The starting design is a helical minibinder of 90 residues, set against a GIY-YIG domain-containing protein from the Patescibacteria group.

Target sequence: MKFYYVYLLYNPKKNFIYIGYSENLKQRVQEHDKGKVKSTKFYTPLKLIFYEAYPTRSDAQRREKYLKSNKGRTTLMTMMKDFFEKG

Starting binder: MKTREERIEEIAEEFVGEFYARVGADEDMSDEEVKELMEELRRAGRRALRSGSSSDFSDARRVLKKLKKAEEAIEVVKELLRDAIRKLRQ

Structure prediction before any mutation:
Amino acid sequence: MKFYYVYLLYNPKKNFIYIGYSENLKQRVQEHDKGKVKSTKFYTPLKLIFYEAYPTRSDAQRREKYLKSNKGRTTLMTMMKDFFEKG
Amino acid sequence: MKTREERIEEIAEEFVGEFYARVGADEDMSDEEVKELMEELRRAGRRALRSGSSSDFSDARRVLKKLKKAEEAIEVVKELLRDAIRKLRQ
């Protein structure tokens, strides 16, 4: 079964959280690390701190869109409360 | 403890990061163009936080209009500036 990923990258020094979508998570994370993604190039280094896997592309993309919204950002802070509090 | 100016700088930097996390940059932008947009957004954030108004970001708007998703980007900036002002009041 193929999975579709929604993931979070984090730079604690810049307090930067990036939400992304990918069908090949490992390759996509490497692209971010190498500075190949314009949206995150100036926020490196980035750490993969969370991901979700969905069996359909549309469910993953819907989730990505939600997590990018204001309500979704509040959800992220609650989901990973202990991680963000410990830094 | 953090001063108000330190909080303004932090919230302005967070605003710029949220823009890039949510809207991003066009992949055909040069590094210099991305840096210019970051600085214009940073300046807009500081202005909004100091004034308490999210409606005046004309310099940033000029650069935002060059993006492929210009209208979406402008609406997101409006929303994020309002959020930044609210965060400063906390």

The binder's first helix, the following loop and its second helix gather around a target loop running from Lys36 to Tyr43. Binder Asp31 forms salt bridges with target Lys38 and Lys41, while binder Tyr20, Val34, Lys35 and Met38 cover the target's aromatic pair, Phe42 and Tyr43. At another patch, binder Arg22, Glu79 and Asp83 hydrogen-bond to target Asn70.

All structures and outcomes here are computed predictions about the interface, not measurements. Each mutant changes the best binder so far, called the parent.

## Mutant 1

Glutamate 27 to tyrosine with aspartate 31 to glutamate ranks far lower. In the parent, both positions engage target Lys38, and Asp31 also reaches target Lys41 and Phe42. The mutant has no reliable pose, so keeping the charge at 31 is not enough in this pairing.

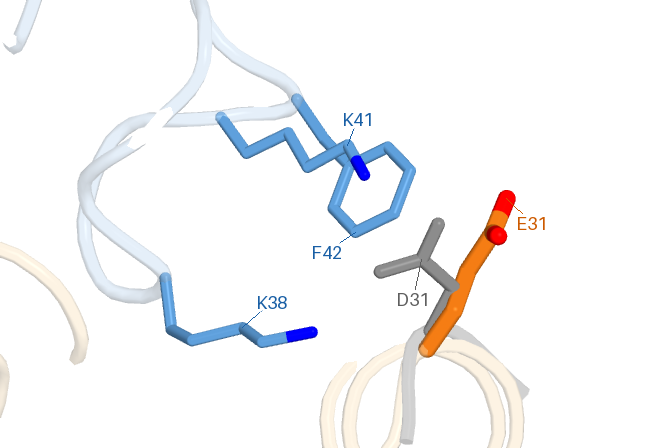
Aspartate 31 to glutamate, overlaid on the parent's pose, with the old side chain gray, the new one orange, and target Lys38, Lys41 and Phe42 blue. The close-ups each come from a single predicted structure, whose polar contacts are dashed; the text goes by what most predictions agree on, which may be fewer bonds.

## Mutant 2

Aspartate 26 to proline and glutamate 27 to threonine bring a large predicted loss. The binder can no longer be placed confidently. Both new residues restrict the backbone, which might distort the loop where Glu27 holds target Lys38.

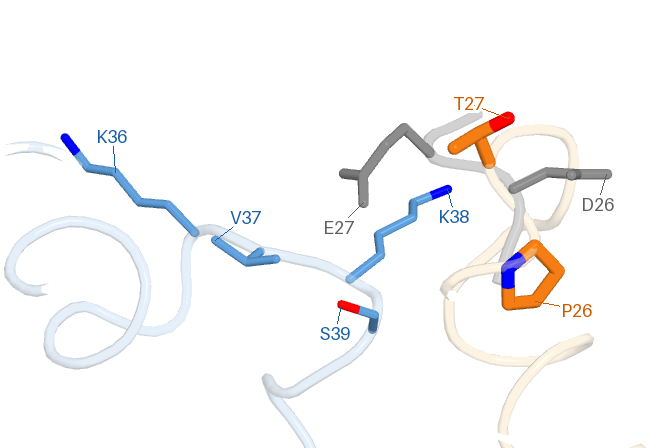
Aspartate 26 to proline and glutamate 27 to threonine, beside target Lys36 through Ser39.

## Mutant 3

Alanine 21 to asparagine with alanine 70 to proline ranks higher. In the first helix, Ala21 only grazes the target, whereas Asn21 rests against target Tyr18 and hydrogen-bonds to the backbone of target Ile19. An amide suits a strand's exposed backbone, and this probably explains the gain, since position 70 makes no lasting contact before or after. Binder Arg22 loses its packing against target Lys68. Both changes pass into the new parent.

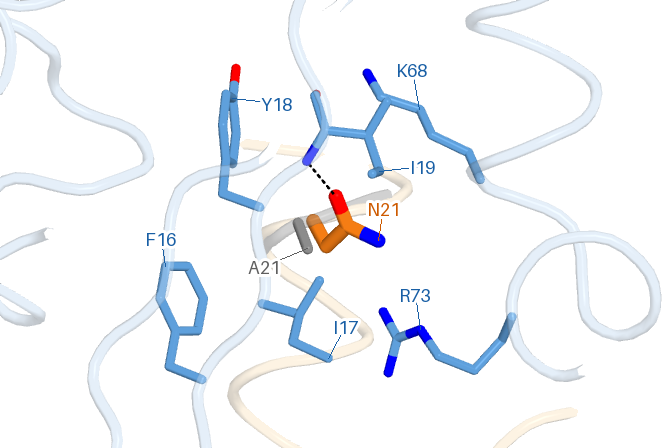
Alanine 21 to asparagine, with target Phe16 through Ile19, Lys68 and Arg73.

## Mutant 4

With glutamate 14 to asparagine and glutamate 27 to isoleucine, the modelled interaction gets much weaker. In this parent, Glu14 hydrogen-bonds to target Asn15, while Glu27 only brushes target Lys38. No dependable pose emerges to show which change does the damage.

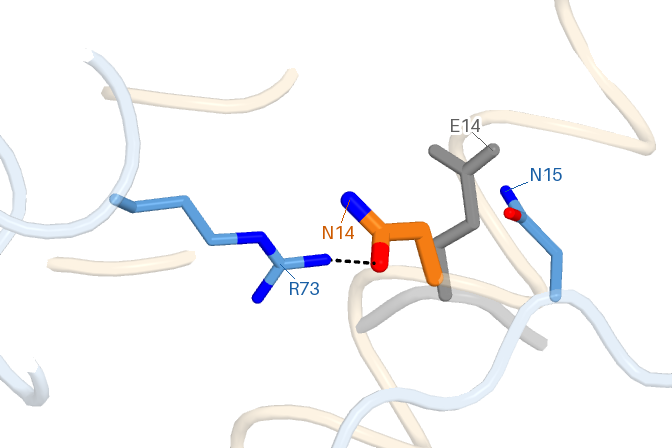
Glutamate 14 to asparagine, near target Asn15 and Arg73.

## Mutant 5

Methionine 38 to phenylalanine plus glutamate 79 to aspartate ranks far worse, and its placement is uncertain. A rigid ring may not fit where flexible Met38 meets target Phe42 and Tyr43, and the shorter acid may fall short of target Asn70.

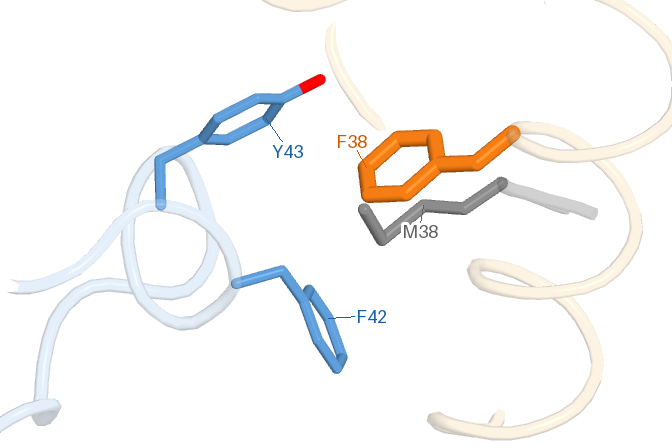
Methionine 38 to phenylalanine, beside target Phe42 and Tyr43.

## Mutant 6

Changing glycine 17 to glutamine and asparagine 21 to tryptophan gives a steep predicted loss, with no trustworthy pose. The backbone of Gly17 hydrogen-bonds to target Tyr43, and Asn21 lies against the target's strand, so larger side chains could crowd both spots.

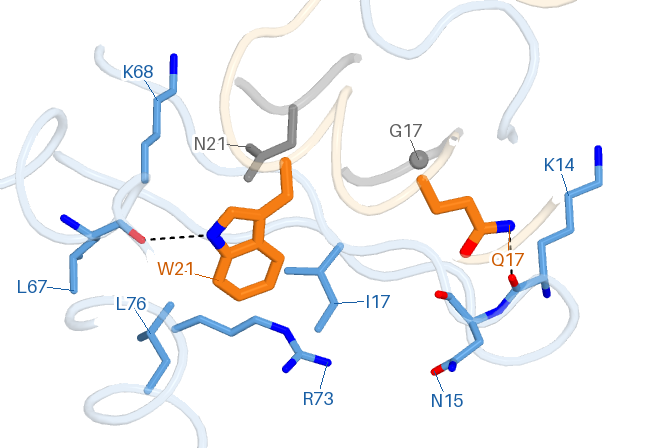
Glycine 17 to glutamine and asparagine 21 to tryptophan, with target residues including Asn15, Ile17, Lys68 and Arg73.

## Mutant 7

Glutamate 18 to tyrosine with serine 30 to asparagine ranks much lower. Tyr18 leans on target Arg73 but cannot replace the salt bridge Glu18 makes there, a likely cost. Position 30 has little contact either way. Binder Asn21 gains some packing, but Asp31 loses its bridge to target Lys38 and Tyr20 slips off target Tyr43.

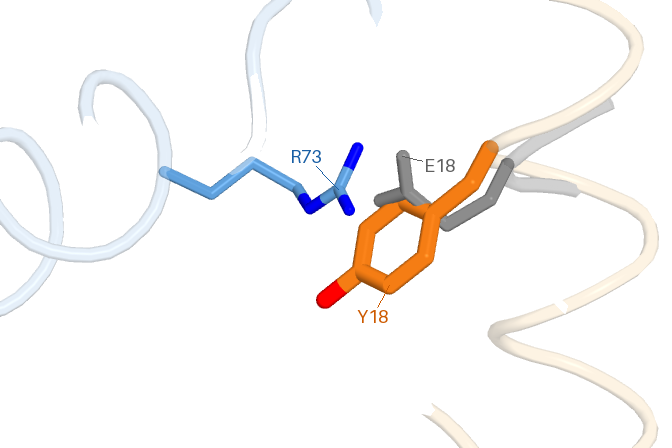
Glutamate 18 to tyrosine, beside target Arg73.

## Mutant 8

Glutamate 14 to aspartate and glycine 17 to tyrosine greatly weaken the modelled interaction. The pose is unresolved, but the shorter acid might miss target Asn15, and a ring at 17 might block the close approach to target Tyr43.

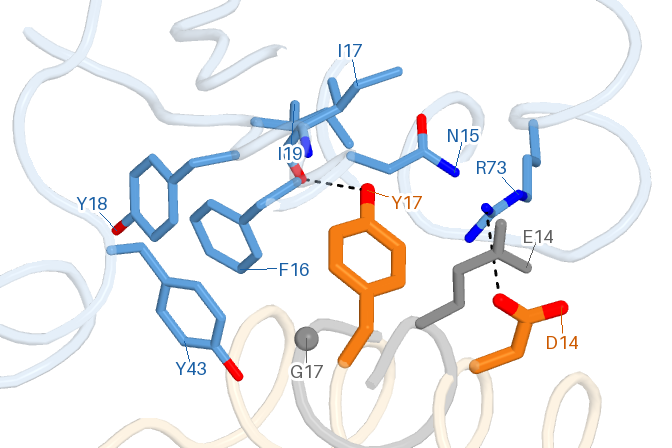
Glutamate 14 to aspartate and glycine 17 to tyrosine, with target Asn15 through Ile19, Tyr43 and Arg73.

## Mutant 9

Glycine 17 to alanine with glutamate 18 to alanine ranks far worse. Ala17 now nestles against target Phe16 and Tyr43, but the backbone hydrogen bond is gone, as are the salt bridge to target Arg73 and Glu14's packing against target Asn15. The new nonpolar contact apparently cannot repay those losses.

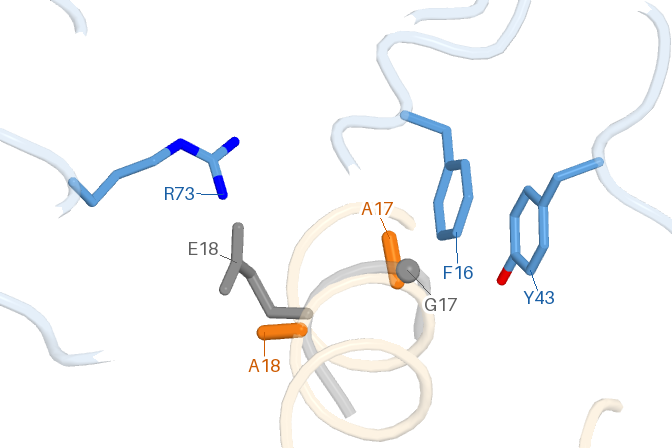
Glycine 17 to alanine and glutamate 18 to alanine, with target Phe16, Tyr43 and Arg73.

## Mutant 10

Glutamate 27 to tryptophan and aspartate 31 to tyrosine produce a large predicted loss. No convincing pose remains. Two acids become bulky neutral rings, plausibly costing the attraction between Asp31 and target Lys38 and Lys41.

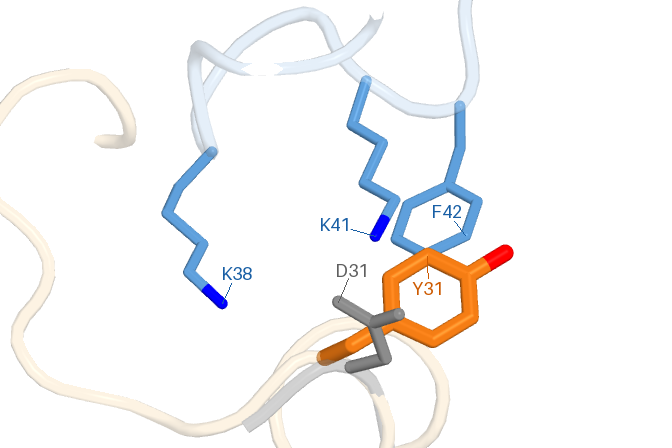
Aspartate 31 to tyrosine, overlaid on the parent's pose, with target Lys38, Lys41 and Phe42.

## Mutant 11

The pairing of glutamate 14 to proline and glutamate 18 to alanine ranks far lower and cannot be positioned reliably. It removes the side chains that bond to target Asn15 and Arg73, and proline may also disrupt the first helix.

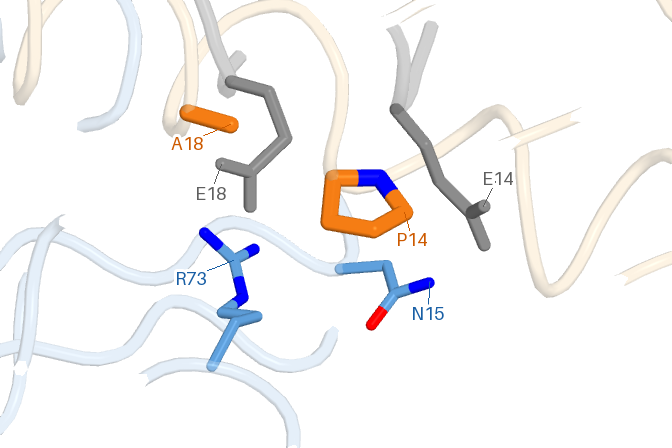
Glutamate 14 to proline and glutamate 18 to alanine, near target Asn15 and Arg73.

## Mutant 12

With tyrosine 20 to leucine and aspartate 83 to glutamate, the modelled interaction gets much stronger. The partners stay the same: Leu20 sits against target Tyr43, and Glu83, in the fourth helix, hydrogen-bonds to target Asn70. Binder Val34 gains packing against target Lys38, while Glu14 loses its packing against target Asn15.

These small shifts do not fully explain the gain. The compact leucine may fit better, or the longer acid may reach more comfortably. This mutant becomes the parent.

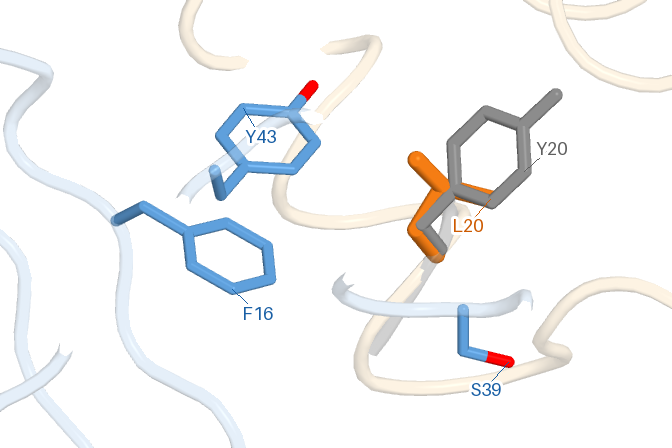
Tyrosine 20 to leucine, with target Phe16, Ser39 and Tyr43.

## Mutant 13

Alanine 25 to serine with glutamate 83 to lysine ranks much worse. Lys83 still bonds to target Asn70, but Ser25 gives up alanine's packing against target Lys38 and its backbone bond to target Ser39. Binder Glu27 and Asp31 also release target Lys38. The loosened loop seems to outweigh some added packing along the first helix.

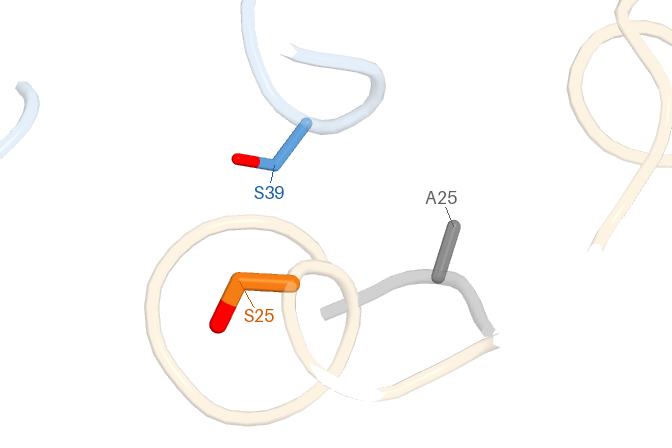
Alanine 25 to serine near target Ser39, with the parent overlaid on the mutant's pose.

## Mutant 14

Valine 16 to alanine and glutamate 27 to tyrosine lead to a heavy predicted loss and an unsettled pose. Val16 scarcely meets the target, though it may support the binder's fold. In this parent, Glu27 hydrogen-bonds to the backbone of target Lys38, a link tyrosine may not reproduce.

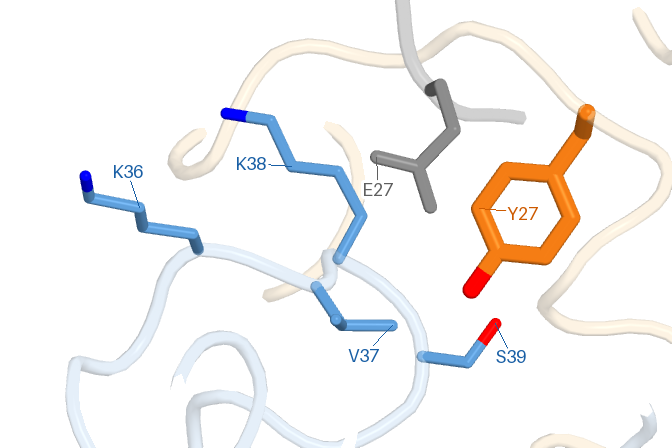
Glutamate 27 to tyrosine, overlaid on the parent's pose, beside target Lys36 through Ser39.

## Mutant 15

Glycine 17 to glutamate plus glutamate 79 to valine ranks far lower. Glu17 presses against target Phe16 and Tyr43, which glycine only skims, and binder Asn21 gains hydrogen bonds. However, Val79 cannot keep the bond to target Asn70, and Glu14 loses its bond to target Asn15. Either loss could contribute.

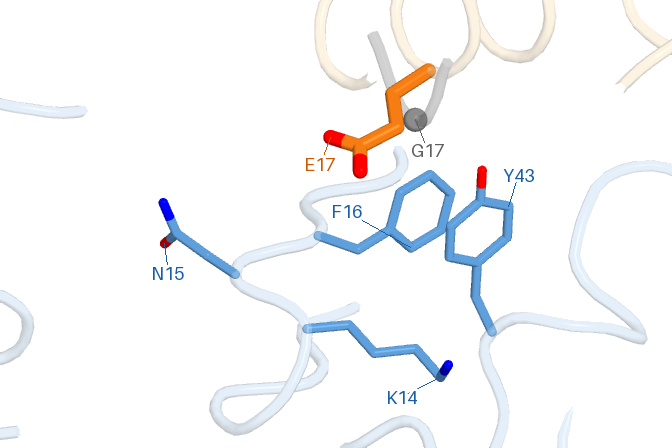
Glycine 17 to glutamate, with target Lys14, Asn15, Phe16 and Tyr43.

## Mutant 16

After asparagine 21 to isoleucine and serine 30 to tryptophan, the modelled interaction is much weaker. Ile21 contacts target Phe16, Tyr18 and Lys68, but has no amide to offer the backbone of target Ile19. Binder Glu14 also loses its bond to target Asn15. Position 30 stays peripheral, making 21 the likelier cause.

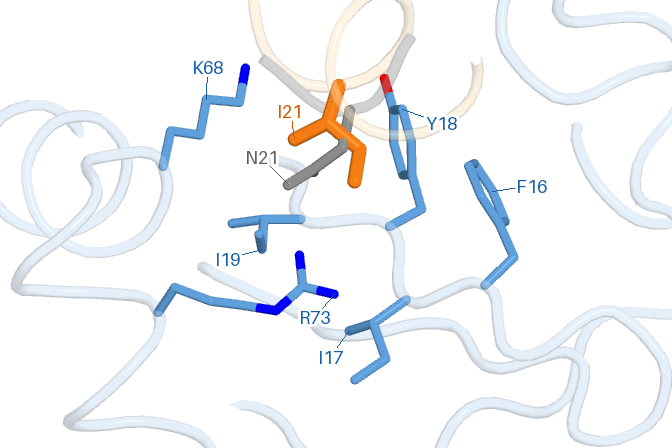
Asparagine 21 to isoleucine, with target Phe16 through Ile19, Lys68 and Arg73.

## Mutant 17

Glutamate 14 to isoleucine with glutamate 83 to lysine ranks about level with the parent. Ile14 trades a hydrogen bond for packing against target Asn15, and Lys83 keeps a bond to target Asn70, whose amide can both donate and accept. Neither change is kept.

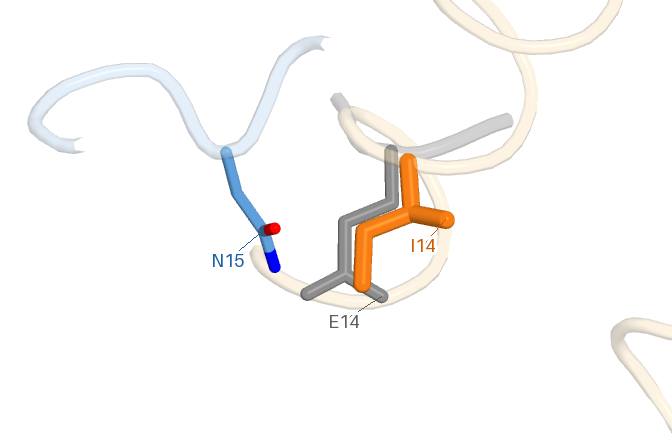
Glutamate 14 to isoleucine, beside target Asn15.

## What the target wants

Mutant 12 is the best design and ranks far higher than the start. It carries tyrosine 20 to leucine, alanine 21 to asparagine, alanine 70 to proline and aspartate 83 to glutamate.

Final binder: MKTREERIEEIAEEFVGEFLNRVGADEDMSDEEVKELMEELRRAGRRALRSGSSSDFSDARRVLKKLKKPEEAIEVVKELLREAIRKLRQ

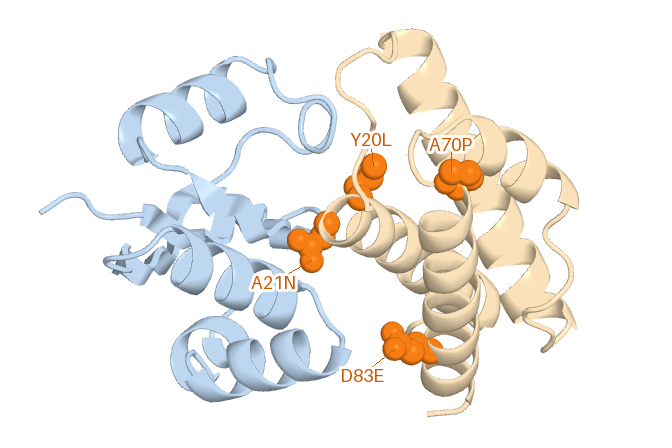
The final complex, with the target pale blue, the binder pale orange, and side chains that differ from the start as orange spheres.

Because the changes come in pairs, preferences at single positions are inferences. Along the binder's first helix, the predictions favor an acid at 18 for target Arg73, leucine at 20 for target Tyr43, and asparagine at 21 for the target's strand backbone. Binder Arg22, Glu79 and Glu83 supply hydrogen bonds to target Asn70.

Around the target's loop, they favor keeping binder Ala25 and Glu27, which join the backbone of Met29 in holding target Lys38, and binder Asp31 to pair with target Lys38 and Lys41. Binder Val34, Lys35 and Met38 provide aliphatic surface for target Phe42.

There appears to be some freedom at binder positions 14 and 83, where isoleucine and lysine together are tolerated. The predictions argue against adding a side chain at Gly17, replacing Glu27, or trading the polar contacts at 18, 21, 31 and 79 for nonpolar or aromatic side chains.